The starting design was a 67-residue minibinder, a pair of helices joined by a loop, set against 2-oxoglutarate synthase subunit KorC from the Asgard group (the sequence may cover just one domain).

Target: MSRYEIRFGGFGGQGIVTMAVVLGEAISLVEKKECVQTQSYGPEARGGATKSELVIDDVEVDYPKVQEPDVFVAMSRAAYLEYIDGLKDDGILIIDEDLVEVEGDLPDGIKIYKIPATRIADVEVGVKQATNVVMLGALTAITGIVSAKGLRQQIFERWPRFKETNLKALELGLKAGKEAVPFSA

Starting binder: MTEEELEIIFMRAAGAEIDRLREEYLAIAAATGDTPEAMAELHEANERAMERAEEEFEVEWQRRLRQ

Predicted structure:
């Protein structure tokens, strides 16, 4: 594969940095690809927007900053507004539909997936803290960037004591991503 | 009580602490402005809340298994 760029955007407390770390570990350690993870914090007066990013390649990553993401996962309105403008014109936008609405004019080449990640975590899993794992599952099903098995392995390494809950969240997220029908802006 | 049900109890407790930390952070940021350092500290505090919840879950789960 060539250079691939993923951005996660959200608010502190949603596990945005940890999502990118866990996914990056699965890509690096299980899929054996080169992967660099970074994070950045935006202006805080508007809800504490945070981004965490991955650069993935088959070769050594010489420039570690995301330039034009192939995928943007938006989990808060503040992060959507702050970080949407960098998304590649034919990129993938994945939103938590319970927290984010598509706003503004977007290139019509962008594929948009709405995932009810907070609702799945809160209602079906029983805990909102699993929203990040639900969304990682959806991302994996949509993009195929890592195997579901590889992702599960690294989720269990990161949270070794919440395996039953996180397995359920991951499986529901994979299903939601598989069933999601994209639309164009 | 299943292991999953006990996990959910401890994860919800961590979530409540994380929500309180977020509210405190937003109140401070509204009053004094915000910095990347303060947001990084919030991230670390949230990670510690989850780690504590995992440790406390393990203690309680092992106690139940011994009964």
């Amino acid at each position: 594969m060539s250079r691939y760029e993923i951005r996660f955007g959200g608010f502190g407390g949603q596990g945005i940095v940890t999502m990118a770390v866990v996914l990056g570990e699965a890509i690096s350690l299980v899929e054996k690809k080169e992967c660099v993870q970074t994070q950045s914090y935006g202006p805080e007066a508007r809800g504490g927007a945070t981004k965490s990013e991955l650069v993935i390649d088959d070769v050594e990553v010489d420039y570690p900053k995301v330039q034009e993401p192939d995928v943007f996962v938006a989990m808060s309105r503040a992060a959507y507004l702050e970080y949407i403008d960098g998304l590649k014109d034919d990129g993938i936008l994945i939103i938590d539909e319970d927290l984010v609405e598509v706003e503004g004019d977007l290139p019509d080449g962008i594929k948009i997936y709405k995932i009810p990640a907070t609702r799945i975590a809160d209602v079906e899993v029983g805990v909102k803290q699993a929203t990040n794992v639900v969304m990682l599952g959806a991302l994996t099903a949509i993009t195929g960037i890592v195997s579901a098995k590889g992702l599960r392995q690294q989720i269990f390494e990161r949270w070794p004591r919440f395996k039953e809950t996180n397995l359920k969240a991951l499986e529901l997220g994979l299903k939601a991503g598989k069933e999601a029908v994209p639309f164009s802006a | 009580m299943t292991e999953e049900e006990l996990e959910i109890i401890f994860m919800r407790a961590a979530g409540a602490e994380i929500d309180r930390l977020r509210e405190e952070y937003l109140a401070i940021a509204a009053a004094t402005g915000d910095t990347p350092e303060a947001m990084a500290e919030l991230h670390e505090a949230n990670e510690r809340a989850m780690e504590r919840a995992e440790e406390e879950f393990e203690v309680e789960w092992q106690r139940r298994l011994r009964q």

The binder's first helix lay against target V127, F162, E164 and T165. Its second ran from target Y41 past V17 and T18 to the stretch from R158 to F162, while the connecting loop sat by target E44. The structures and binding effects described here may look plausible, but all were computed and none was measured. Each mutant was built on and compared with the reference, meaning the best design up to that point.

The first mutant combined E7->H, D34->N and A53->V, and came out far behind in the prediction, with no dependable placement on the target. Binder E7 had hydrogen-bonded to the backbone of target E164 and T165 and to the T165 side chain, an arrangement histidine would probably struggle to copy. Binder D34 had sat near the like-charged target E44, and A53 had only grazed target F162. The three effects could not be separated.

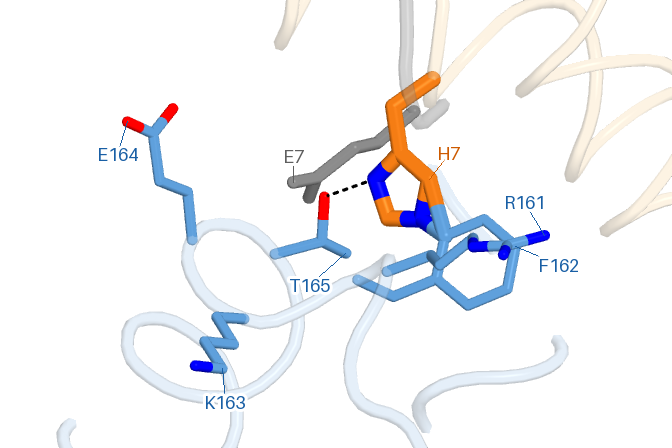
E7->H near target F162, E164 and T165, with the old side chain gray, the new one orange and target residues blue. Only one of the repeated predictions is pictured each time, with dashes for its possible hydrogen bonds; some don't hold up in repeat predictions, and the text doesn't count them.

M50->E left the prediction about level. The methionine had rested on target F162, whereas the glutamate formed a salt bridge with target R158 and a hydrogen bond to W159. The new polar contacts may simply have offset the lost packing, and the reference kept M50.

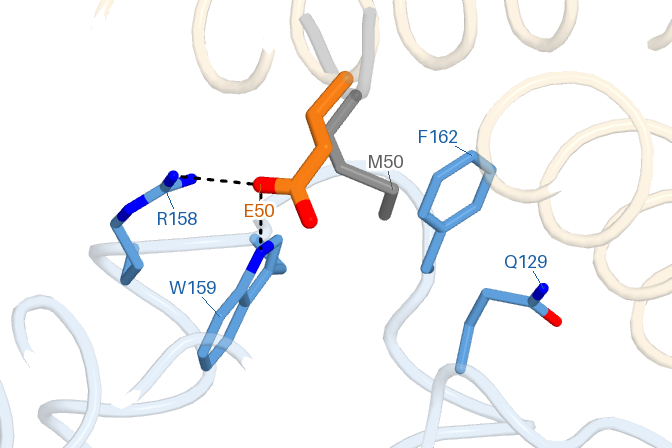
M50->E with target R158, W159 and F162.

With R12->F, E54->I and F57->M together, the mutant fell far behind, and the prediction settled on no clear pose. Binder R12 and E54 had hydrogen-bonded to the backbone of target G126 and R161, respectively, which neither hydrophobic replacement could do. Binder F57 had lain against target R161 and F162. Any of these changes could have contributed.

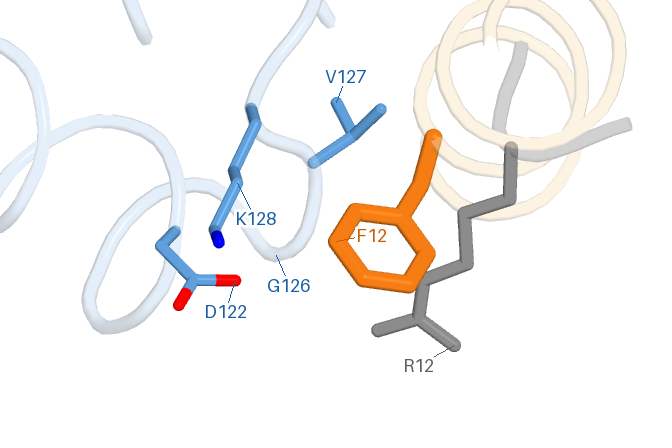
R12->F, overlaid on the earlier pose, beside target G126 and V127.

A49->V came out ahead in the prediction and became the reference. Neither alanine nor valine made lasting contact with the target from this spot on the second helix, so the contacts did not explain the gain. An effect on the binder's own packing is only a guess.

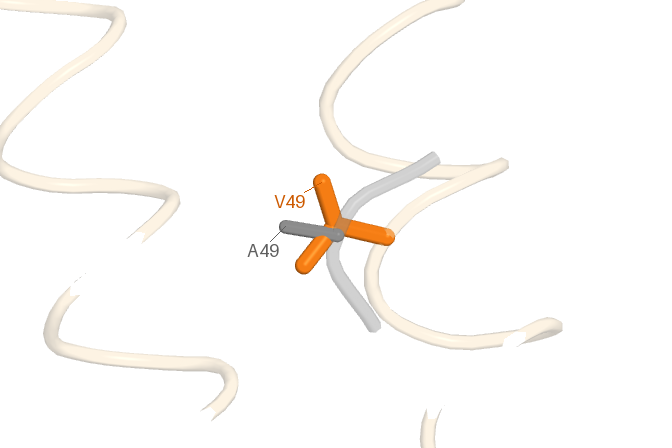
A49->V, with no target residue near enough to be drawn.

The next mutant carried I8->Y, R12->I and E54->Q, and it finished far behind, without a reliable pose. Binder I8 had fitted against target G126 and V127, where tyrosine may have been too bulky. The R12 hydrogen bond to the target backbone was again removed, and position 54 lost its charge next to target R161. No single substitution could be blamed.

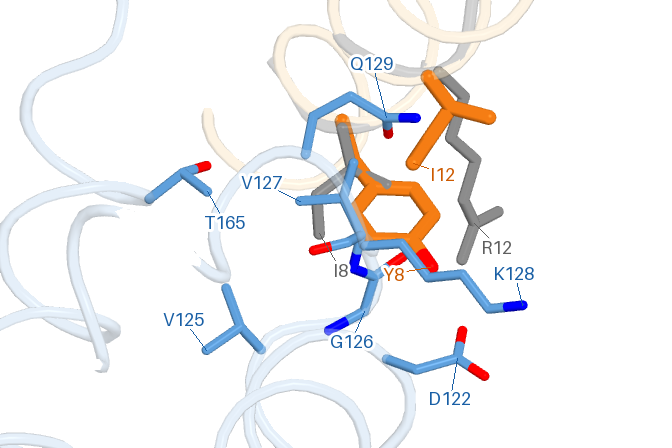
I8->Y and R12->I, overlaid on the earlier pose, near target G126 and V127.

E7->F, M11->N and R12->Y also put the prediction far behind, leaving the binder's position uncertain. This set removed the hydrogen-bonding groups of binder E7 and R12 together. It also put a short polar side chain where M11 had nestled among target V127, F162 and T165, so both polar and hydrophobic contacts were at stake.

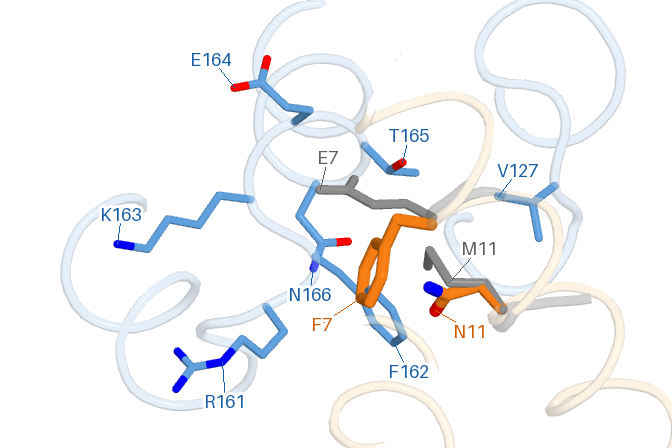
E7->F and M11->N, overlaid on the earlier pose, with target V127, F162, E164 and T165.

M11->Q on its own came out far behind. The binder moved to a different pose, in which the glutamine merely brushed target T38. Binder E7 lost its packing on target T165, R12 left target V127, and M39 left target Y41. Glutamine is close to methionine in length, which suggests that the patch around target V127 and F162 needed a nonpolar side chain.

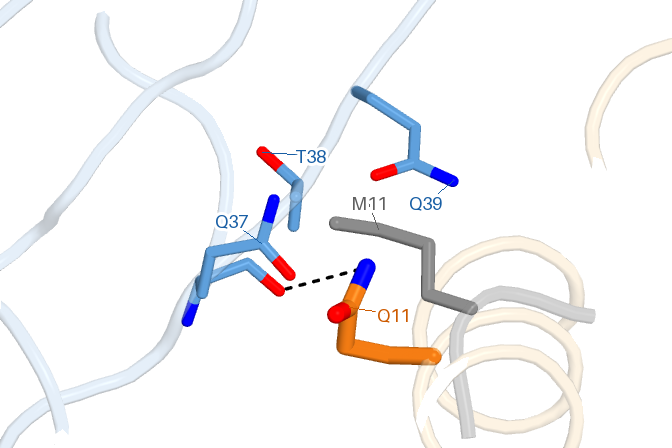
M11->Q near target Q37, T38 and Q39, with the old binder overlaid on the new pose.

For E54->M alone, the prediction dropped far behind the reference and gave no trustworthy pose. The glutamate had lain along target W159, R161 and F162 while hydrogen-bonding to the R161 backbone. Methionine could offer similar reach, so the missing carboxylate was the likely problem.

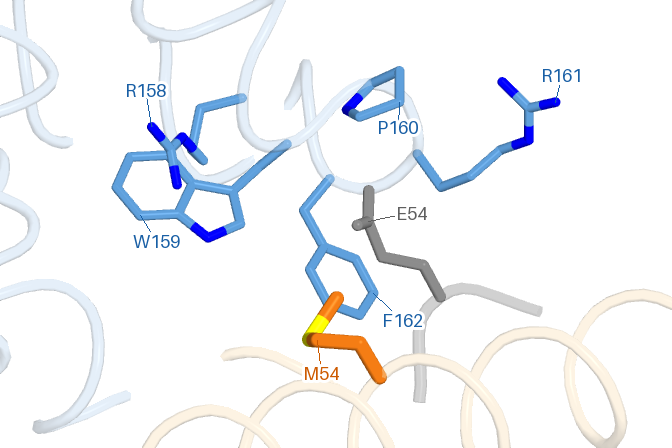
E54->M, overlaid on the earlier pose, beside target W159, R161 and F162.

E7->M likewise landed far behind, with no convincing bound arrangement. Binder E7 sat where the target's F162 loop turns into a helix. Backbone NH groups are typically exposed at the start of a helix and welcome a carboxylate. Methionine, like the histidine and phenylalanine tried earlier, presumably could not satisfy them as well.

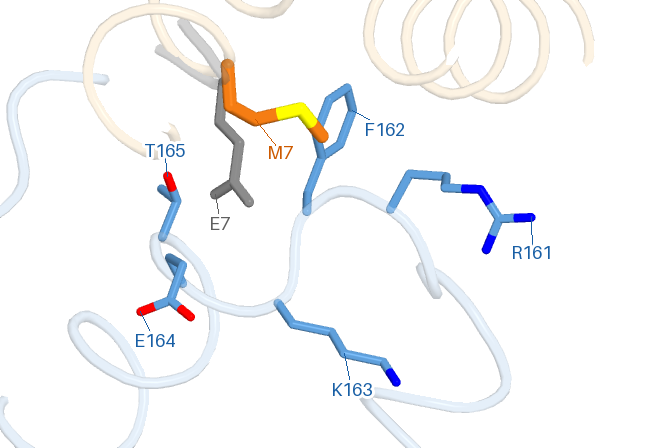
E7->M, overlaid on the earlier pose, beside target F162, E164 and T165.

A mutant with E3->R, E4->M and H43->N came out ahead in the prediction and took over as the reference. Binder E3 had been close to the like-charged target E164. Arginine removed that pairing, still packed there, and hydrogen-bonded to the backbone of target R161. Binder M4 gave up a salt bridge with target K168 but packed against E164, T165 and K168, and its backbone hydrogen-bonded to E164.

Meanwhile, binder N43 only skimmed target G12, Y41 and T50, where histidine had rested on V17 and Y41. Binder E7 also lost its packing on target T165 and now sat close to the charge of E164. The gain belonged to the set as a whole.

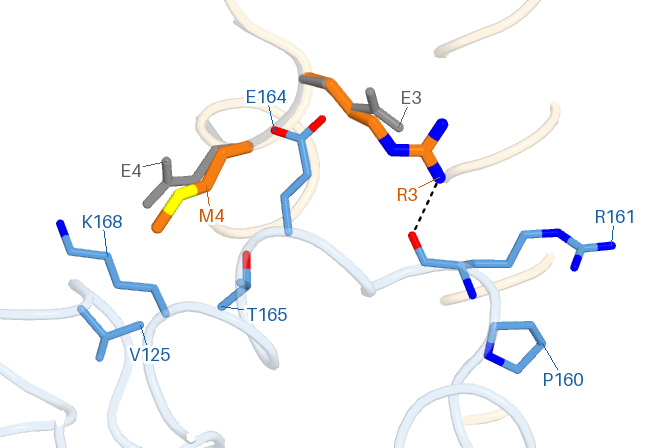
E3->R and E4->M with target R161, E164, T165 and K168.

M50->A made no real difference to the prediction and was not kept. Alanine no longer reached target F162. Elsewhere, binder R22 and L26 picked up target E44 and binder D34 met target P43, while binder M39 lost target G48. Together with the glutamate result, this suggested that position 50 was tolerant.

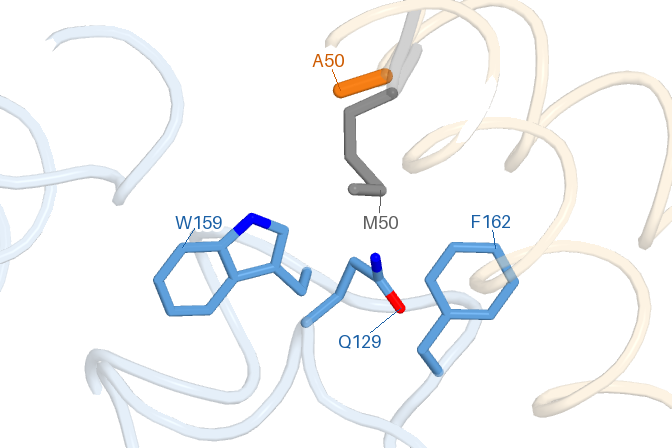
M50->A near target Q129, W159 and F162.

Restoring the histidine with N43->H moved the prediction ahead, and this mutant became the reference. The ring again packed against target V17 and Y41, plausibly filling space that asparagine had left open. Binder R22 also gained a salt bridge with target E44, and binder L26 settled against target E44 and A45, though M39 lost target G48. The earlier triple mutant therefore probably owed its gain to R3, M4 or both, in spite of N43.

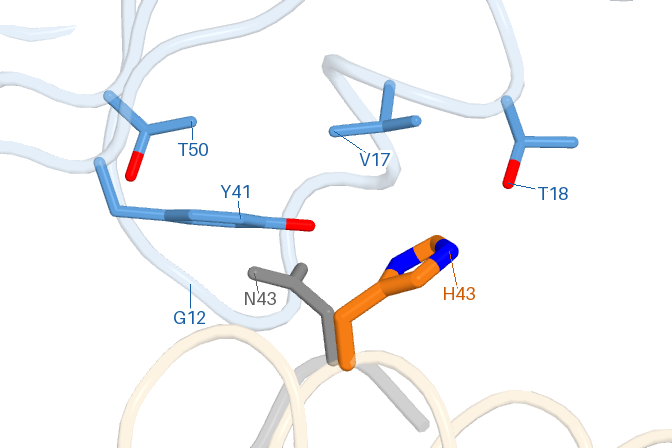
N43->H with target V17, T18 and Y41.

Y25->F, E54->F and E58->D together came out behind. Binder F25 lost the contact that tyrosine had made with target E44, while D58 kept the salt bridge to target R161. Binder F54 spread across target W159 through F162 but could not hydrogen-bond to the R161 backbone. Farther away, binder I8, R12 and R22 lost contacts with target G126, V127 and E44, respectively. The result fitted a preference for glutamate at 54 without isolating it.

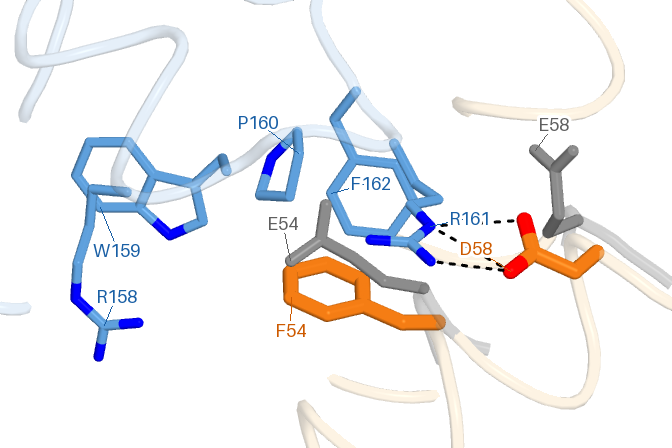
E54->F and E58->D along target W159, P160, R161 and F162.

E47->Q slipped behind in the prediction. The glutamate had hydrogen-bonded to target T18 and formed a salt bridge with target R158, whereas glutamine made only glancing contact with R158. Since the two side chains are nearly the same shape, the charge was probably what mattered.

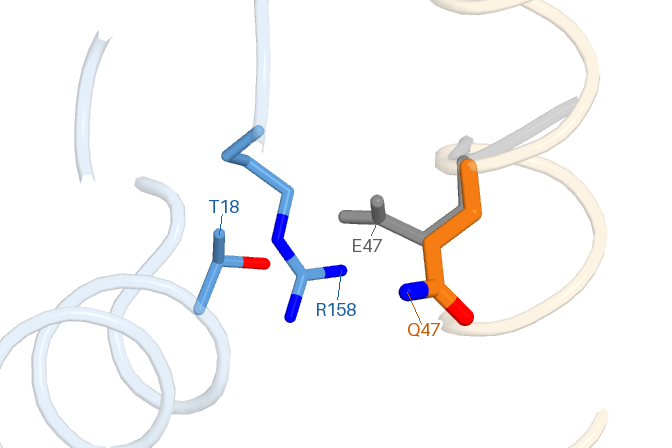
E47->Q with target T18 and R158.

E7->D came out far behind, despite keeping the charge. Aspartate still touched target F162 and hydrogen-bonded to the T165 side chain, but it lost the packing on target E164 and the hydrogen bonds to the E164 and T165 backbone. Being one carbon shorter apparently left the carboxylate out of reach of that backbone.

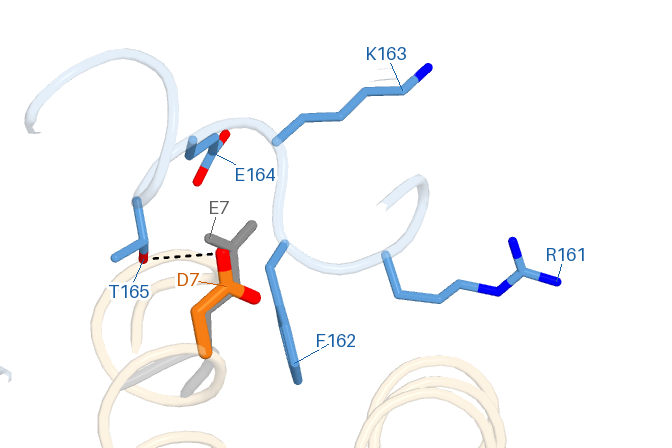
E7->D beside target F162, E164 and T165.

The best design overall was the one obtained by restoring H43, and it differed from the start by E3->R, E4->M and A49->V. It came out far ahead of the starting design in the prediction, with a confidently modelled interface.

Final binder: MTRMELEIIFMRAAGAEIDRLREEYLAIAAATGDTPEAMAELHEANERVMERAEEEFEVEWQRRLRQ

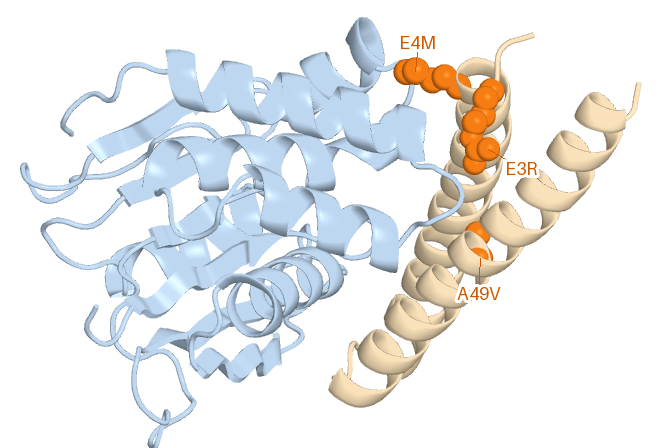
The final complex, with the target pale blue, the binder pale orange and the side chains that differ from the start as orange spheres.

For this target, the predictions favored a binder built around three side chains: a full-length glutamate at 7 for the backbone of target E164 and T165, a glutamate at 54 for the backbone of target R161, and a nonpolar methionine at 11 against target V127 and F162. They also favored a negative charge at 47 facing target R158, and histidine at 43 on target V17 and Y41.

Binder R3 and M4 were favored as a pair near target E164, and V49 helped for reasons the contacts did not reveal. Position 50 accepted both alanine and glutamate. Binder R12 looked worth keeping for its bond to target G126, though it was never changed alone. The predictions argued most strongly against trading the carboxylates at 7 or 54 for hydrophobic groups, shortening 7, or making 11 polar.